# Reading a nanobody interface with ribonuclease P protein

The target is the protein component of bacterial ribonuclease P, the enzyme that trims the 5′ ends of precursor tRNAs. All structures and binding outcomes here are computed predictions, not measurements.

Target sequence: MLRRKNRLSRSRDFERVYRAGRSVASRYMVLYYFPRSAEELEGLAPDTLEVRVGFSVSKRLGNAVDRNRIKRCLREVFRLNEARVKRGVDLVFIARGDILSVIDEQGISGVEAKMVDVLRKGGLLAEPGSRPHRP

Starting nanobody: ELQLVESGGGLVQAGGSLTVSCAASGRGYEDYVVGWSRQAPGKERELVAGILPDGRAFYADTVKGRFTISRDNAKNTLYLQMNSLKPEDTAMYYCAARLISPDNITYTYWGQGTQVTVSG

Here is the predicted structure of the unmutated complex.
Amino acid sequence: MLRRKNRLSRSRDFERVYRAGRSVASRYMVLYYFPRSAEELEGLAPDTLEVRVGFSVSKRLGNAVDRNRIKRCLREVFRLNEARVKRGVDLVFIARGDILSVIDEQGISGVEAKMVDVLRKGGLLAEPGSRPHRP
Amino acid sequence: ELQLVESGGGLVQAGGSLTVSCAASGRGYEDYVVGWSRQAPGKERELVAGILPDGRAFYADTVKGRFTISRDNAKNTLYLQMNSLKPEDTAMYYCAARLISPDNITYTYWGQGTQVTVSG
Repeated sequence: MLRRKNRLSRSRDFERVYRAGRSVASRYMVLYYFPRSAEELEGLAPDTLEVRVGFSVSKRLGNAVDRNRIKRCLREVFRLNEARVKRGVDLVFIARGDILSVIDEQGISGVEAKMVDVLRKGGLLAEPGSRPHRP
Repeated sequence: ELQLVESGGGLVQAGGSLTVSCAASGRGYEDYVVGWSRQAPGKERELVAGILPDGRAFYADTVKGRFTISRDNAKNTLYLQMNSLKPEDTAMYYCAARLISPDNITYTYWGQGTQVTVSG
């Protein structure tokens, strides 16, 4: 589902987000994030400034079927809200146990509310009316 | 709250191998992001390797390909297998576990450290 430009997959990128990034949390998930520096972004084409995201679901949250269901839900919610997220940031979402009841009772809409909440707490939502950046 | 106890440090010849372990006590170990950091004399503590709750490992560039992190959730134990050791790997190695509370407070628990000394 996520395209390569939006996928956080390399060990060094996860290491940097964990080592040097910031975090926000709720009952439902933890979000680690790292705003890439102006130097790193300098000279890049505007469409390479996309957000990159990874998802982690603890093995404690269920069997492989349950964990895949949680992960798919988080990916879909993120995809639907990607345009609202500030560009040039690396993100890692870690699901917490209380997300399961949200999925079961409220589905995609409930998870969206919880994901948007942590994005807002992290200051990661783009300003209303913002448009894709072109220098 | 977690308590972390490292073991397995020692003196090893350059090019050799060593495994250090971290025994955790406390509930919720498998929900933490856990890892190893190290501190050489006169240097700042640096992250060496970490492992996410789903088992995804990540490494500092300086150890990638030589070190392997793993966790055994049944035993609440974290391991660092260190191969092809170099004198610059000499440091006190610390186990760490990080959890962010729903109130957005970061808790980081550290062990006391285990010394790894690479001669040569």

Residues are numbered sequentially along each chain, without an antibody numbering scheme.

The starting design engages the target with all three binding loops. In CDR1, Asp31 forms a salt bridge with target Arg60. In CDR2, Phe58 lies against a target helix bearing Ser11, Phe14, Glu15 and Tyr18, while Asp54 hydrogen-bonds to target Ser56. CDR3 reaches across the target strands carrying Ser23 to Ala25, Val30 and Tyr32.

Each round makes substitutions in the parent, meaning the best binder so far, and is judged against it.

## Round 1: Asn104Gly

The Asn104Gly form is predicted to grip the target far less tightly. In CDR3, Asn104 rests against target Val24 and hydrogen-bonds to the backbone of target Ala25. Glycine removes that side chain, and no reliable pose emerges, suggesting that this parent depends on it. The starting design stays.

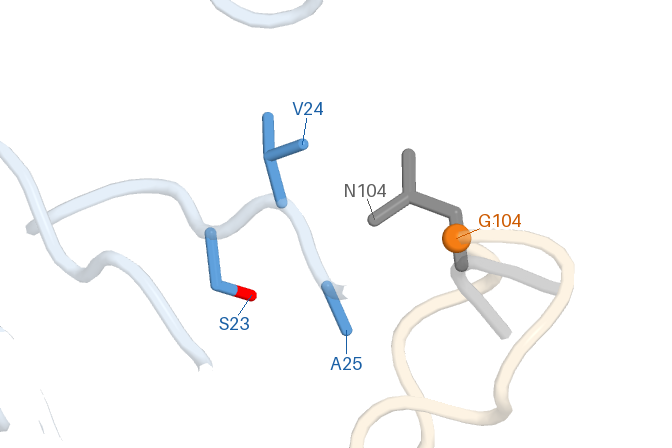
Asn104Gly beside target Ser23, Val24 and Ala25, with the old side chain gray, the new residue orange and target residues blue. The close-ups each come from a single predicted structure, whose polar contacts are dashed; only those that persist from model to model count as bonds in the text.

## Round 2: Asp31Gly + Leu52Lys + Phe58Leu

It would seem that this trio leaves predicted affinity far lower. It removes the charge paired with target Arg60, shrinks the aromatic side chain on the helix and puts a charged lysine where leucine meets target Phe14. Any of these could explain why the variant cannot be placed with confidence. None is kept.

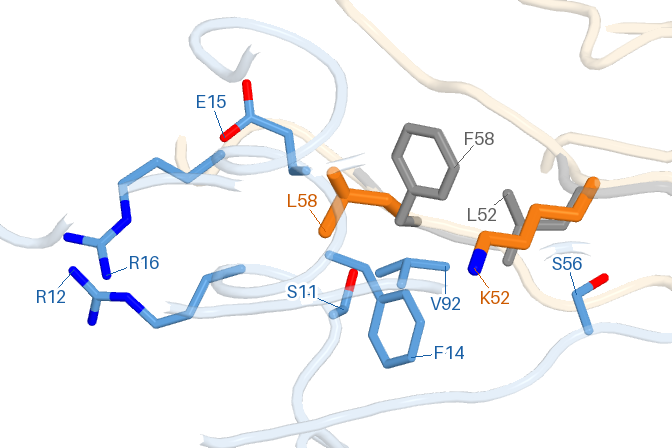
Phe58Leu and Leu52Lys laid onto the parent's pose near target Phe14, Glu15 and Ser56.

## Round 3: Val33Ile + Arg56Thr + Tyr59Phe

Once these substitutions are made, the modelled interaction is strengthened. In CDR1, the larger Ile33 keeps its contact with target Tyr18 and adds packing and a backbone hydrogen bond to target Tyr32. In CDR2, Thr56 only grazes target Phe14, while Phe59 preserves a backbone bond to target Ser11.

The binder also shifts. Its Gly35 backbone now bonds to target Tyr18, and its Asp31 gains a salt bridge to target Arg96 while losing a bond to target Ser58. No single substitution can claim the gain, and all three enter the new parent.

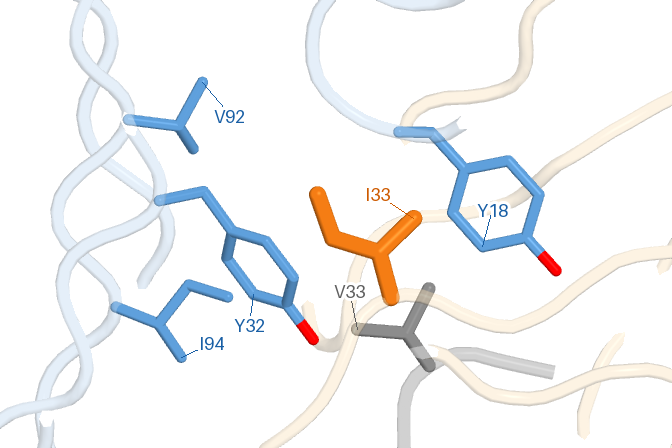
Val33Ile with target Tyr18, Tyr32, Val92 and Ile94.

## Round 4: Tyr32Phe

Tyr32Phe appears to have essentially no effect on predicted binding. Without its hydroxyl, this CDR1 ring still meets target Val30 but loses touch with the target's own Tyr32. The hydroxyl seems dispensable, but removing it offers no clear gain, so the parent keeps tyrosine.

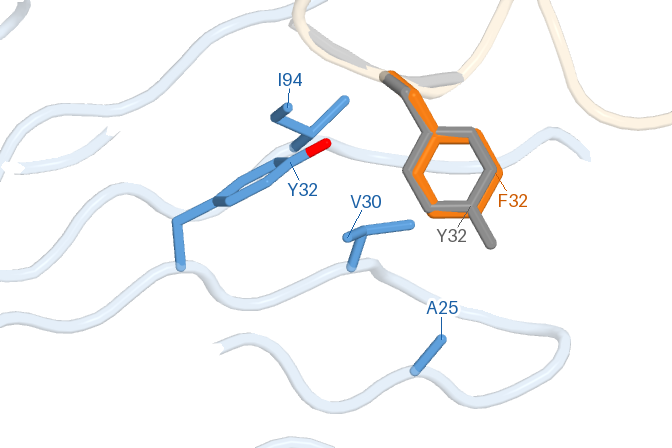
Binder Tyr32Phe near target Ala25, Val30, Tyr32 and Ile94.

## Round 5: Thr56Arg + Arg98Pro

Per the model, this pair probably boosts affinity. The restored Arg56 lies against target Phe14 and hydrogen-bonds to the backbone of target Phe55, using a reach that threonine lacks. In CDR3, Pro98 gives up arginine's bonds to target Tyr18, Gly21 and Tyr32, and merely brushes the last of these. Proline may favor a useful loop shape, or Arg56 may outweigh the losses. Both carry forward.

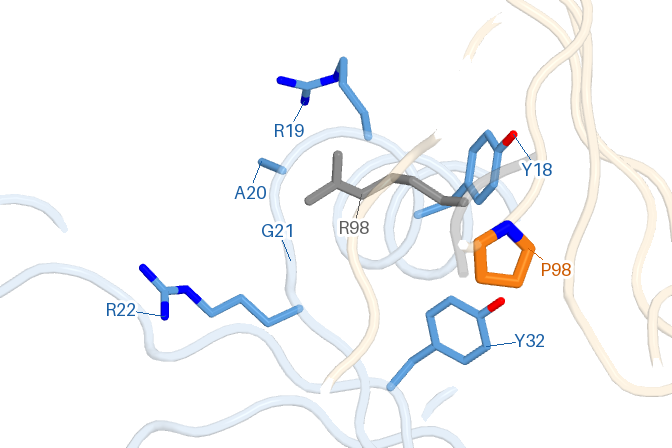
Arg98Pro beside target Tyr18 through Arg22 and Tyr32.

## Round 6: Tyr32Asn + Gly35Glu + Asn104Asp

With these introduced, computed affinity falls steeply. The binder loses its ring against target Val30 and gains two negative charges, one where Gly35 approaches target Tyr18 and one where Asn104 now only skims the target. Crowding or charge burial at position 35 is plausible, but there is no dependable pose to check. The parent stands.

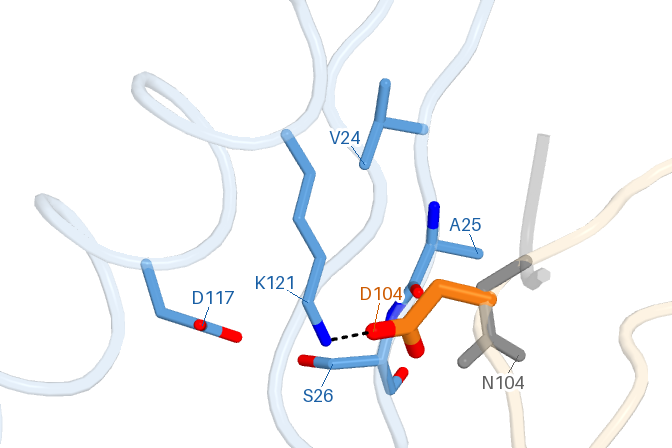
Asn104Asp near target Val24, Ala25, Asp117 and Lys121.

## Round 7: Ile33Val + Val34Ala + Ile105Arg

This form is expected to hold the target less tightly. Val33 retains isoleucine's contacts with target Tyr18 and Tyr32, binder position 34 stays marginal, and Arg105 in CDR3 loses only a faint touch on target Ser23. These contacts do not explain the decline. The parent is unchanged.

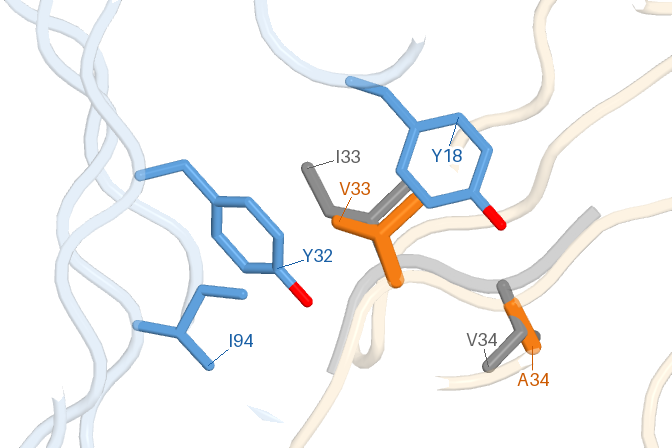
Ile33Val and Val34Ala with target Tyr18, Tyr32 and Ile94.

## Round 8: Asn104Gly

On this parent, Asn104Gly would seem to leave predicted affinity higher. Asn104 is by now only loosely engaged, whereas Gly104 forms a backbone-to-backbone hydrogen bond with target Ala25. Glycine's small size and flexibility may let the loop approach the strand.

The same substitution fares badly in round 1, where asparagine has a hydrogen bond of its own to lose. Its value evidently depends on the rest of the binder. Gly104 joins the parent.

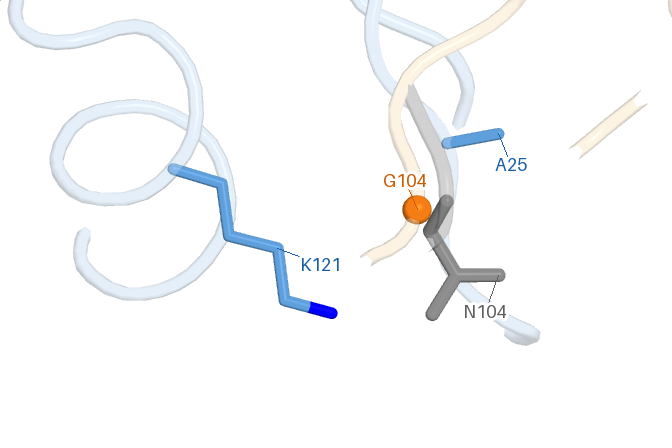
Asn104Gly with target Ala25 and Lys121.

## Round 9: Arg56Thr + Thr106Ile

Once this pair is in place, the modelled interaction is undermined. Thr56 loses the bond to target Phe55 and most of the contact with target Phe14. In CDR3, Thr106 hydrogen-bonds to target Ser23 through both backbone and hydroxyl, while isoleucine offers the strand only packing. Either loss of polar contacts could matter, and neither substitution is kept.

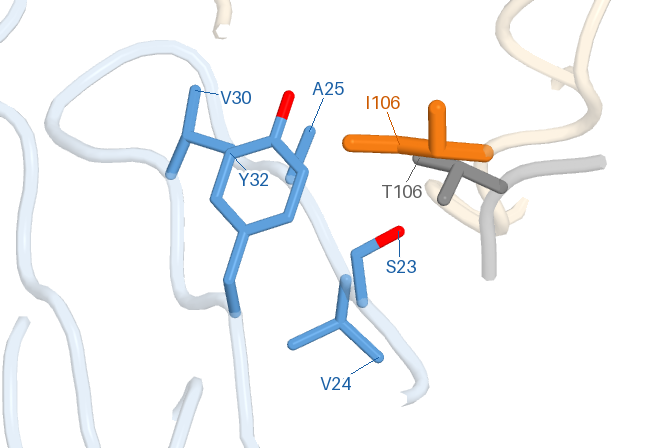
Thr106Ile near target Ser23, Val24 and Ala25.

## Round 10: Gly35Phe

Gly35Phe appears to impair predicted binding severely. The new ring touches target Val17 and Tyr18, but the backbone bond to Tyr18 disappears and the binder moves. Its Ile33 comes away from target Tyr18, and its Arg56 from target Phe14. The parent's pose probably has no room for this bulk, and glycine stays.

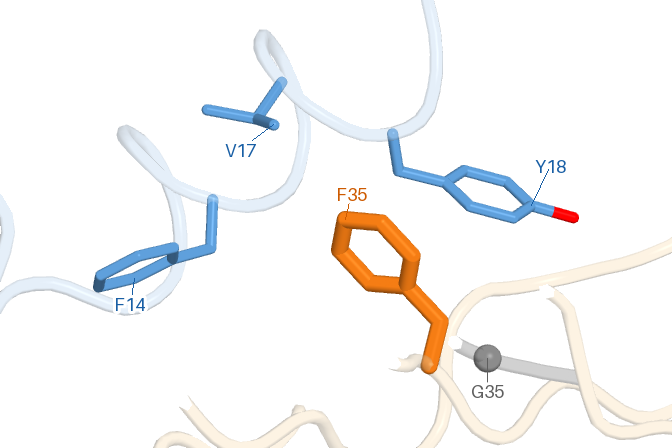
Gly35Phe with target Phe14, Val17 and Tyr18.

## Round 11: Asp54Asn + Thr106Phe

According to the model, these two probably lower affinity a great deal. Asn54 keeps its backbone bond to target Ser56 but loses the side-chain bond. Phe106 lies along target Gly21 to Ser23 without threonine's hydrogen bonds. Binder Arg56 and Gly104 also lose their bonds to the target, suggesting that the disruption spreads through both loops. The parent remains.

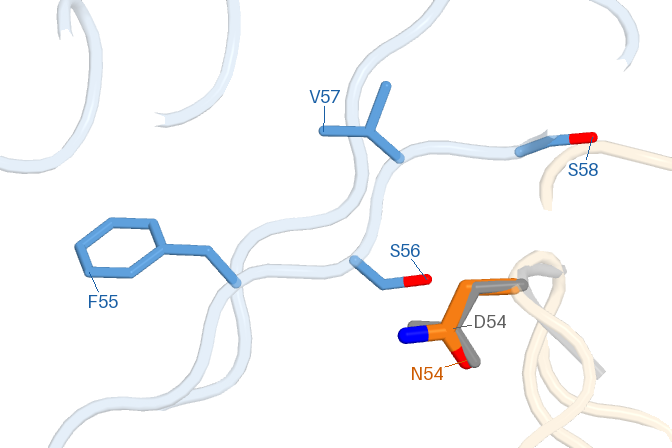
Asp54Asn beside target Phe55 through Ser58.

## Round 12: Asp31Tyr + Asp54Val + Thr106Ser

With this set introduced, predicted affinity drops sharply, and the variant is set aside. Tyrosine cannot replace Asp31's salt bridges to target Arg60 and Arg96, and valine's side chain cannot hydrogen-bond to target Ser56. Since Ser106 retains a hydroxyl, the lost acids are the likelier cause, though the pose is too uncertain to tell.

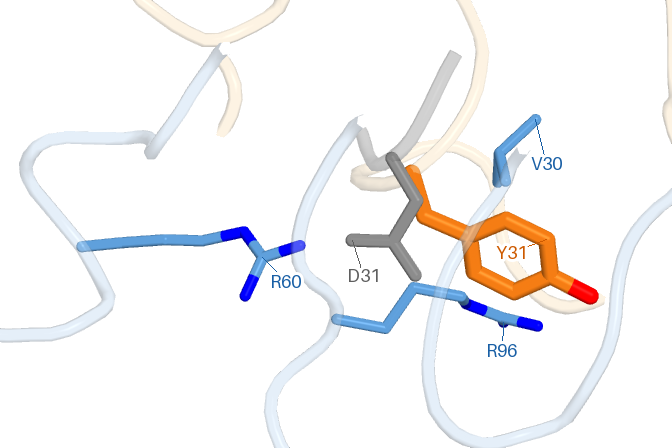
Asp31Tyr laid onto the parent's pose near target Val30, Arg60 and Arg96.

## Round 13: Ile33Val + Pro98Arg + Ile100Pro

This version is computed to grip far more weakly and is not kept. In the parent, Ile33 sits against target Tyr18 and Tyr32, but Pro98 has no consistent target contact and Ile100 scarcely reaches target Ala25. Moving proline along CDR3 may distort the loop, although the variant yields no trustworthy pose to show it.

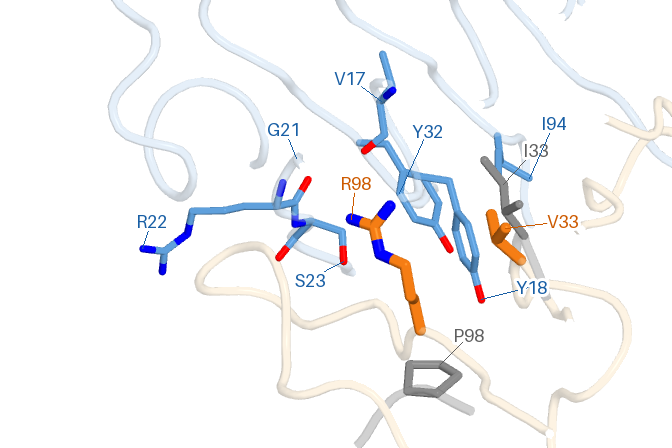
Ile33Val and Pro98Arg laid onto the parent's pose near target Tyr18, Gly21 and Tyr32.

## Round 14: Pro53Ser + Gly104Ser

It would seem that the two serines leave modelled affinity much lower. In CDR2, Ser53 trades proline's nonpolar contact with target Ile94 for a hydrogen bond to target Ser56 and contact with target Ser58. Ser104 loses the backbone bond to target Ala25. The new contacts apparently fail to repay the losses, and the parent stays.

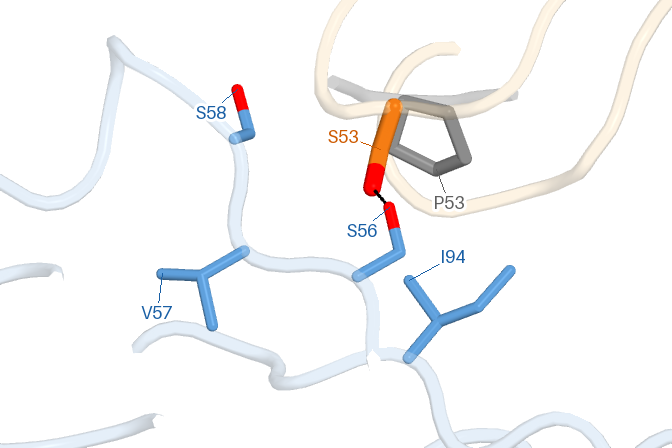
Pro53Ser with target Ser56, Val57, Ser58 and Ile94.

## Round 15: Tyr32Ile + Asp54Thr + Arg56Gln

Once these are made, the predicted interaction is badly weakened. They replace the ring on target Val30 and both CDR2 side chains that bond to target Phe55 and Ser56. Threonine and glutamine are polar but may lack the necessary geometry. No convincing pose results, and the parent is retained.

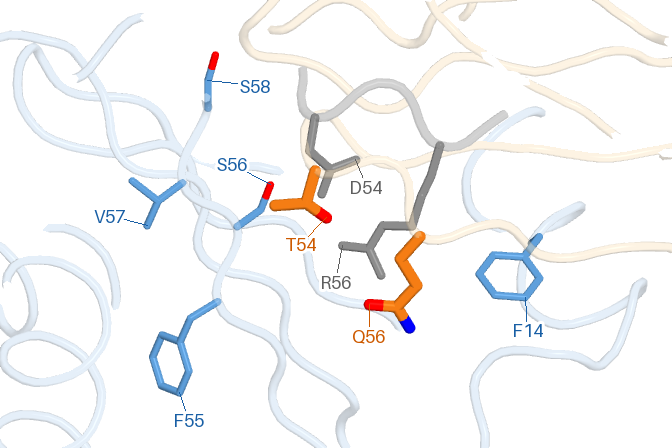
Asp54Thr and Arg56Gln near target Phe14, Phe55 and Ser56.

## Round 16: Leu52Ile + Phe58Lys + Thr106His

This combination appears to impair computed binding greatly. Ile52 still meets target Phe14, but Lys58 touches only that residue, giving up phenylalanine's broad coverage of the helix. His106 keeps backbone bonding to target Ser23 without threonine's side-chain bonds. The binder shifts and its Asp54 loosens from target Ser56, so several losses may contribute. The parent stands.

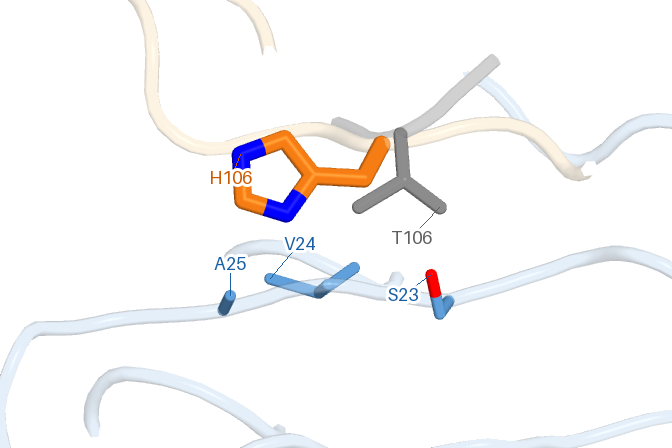
Thr106His beside target Ser23, Val24 and Ala25.

## The best design: Val33Ile + Tyr59Phe + Arg98Pro + Asn104Gly

The round 8 design ranks highest, with a confidently modelled interface and far better predicted binding than the start.

Final sequence: ELQLVESGGGLVQAGGSLTVSCAASGRGYEDYIVGWSRQAPGKERELVAGILPDGRAFFADTVKGRFTISRDNAKNTLYLQMNSLKPEDTAMYYCAAPLISPDGITYTYWGQGTQVTVSG

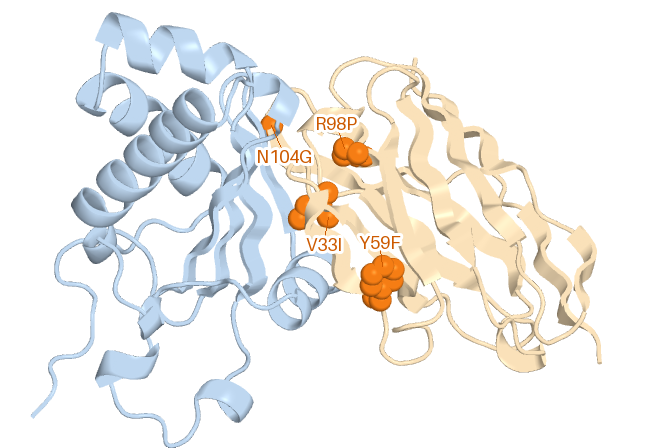
The final complex, with the target pale blue, the binder pale orange and side chains that differ from the start as orange spheres.

## What this target wants

Around target Phe14 and Tyr18, the predictions favor nonpolar cover from binder Ile33, Leu47, Leu52 and the aromatic Phe58, with a small Gly35 allowing close approach. Binder Pro53 adds nonpolar contact with target Ile94.

Elsewhere they favor well-placed polar groups: acidic Glu30 and Asp31 facing the target's Arg60 and Arg96 patch, Asp54 bonding to target Ser56, and a long Arg56 reaching the backbone of target Phe55. In the final CDR3, Gly104 and the hydroxyl-bearing Thr106 pair with the target strand at Ala25 and Ser23.

The predictions argue against bulk at binder position 35. More tentatively, because those substitutions come in groups, they disfavor removing the interface acids, putting lysine at 58, enlarging 106 or moving proline from 98 to 100. They favor glycine at 104 only in the later setting, so a substitution is worth reassessing whenever its parent changes.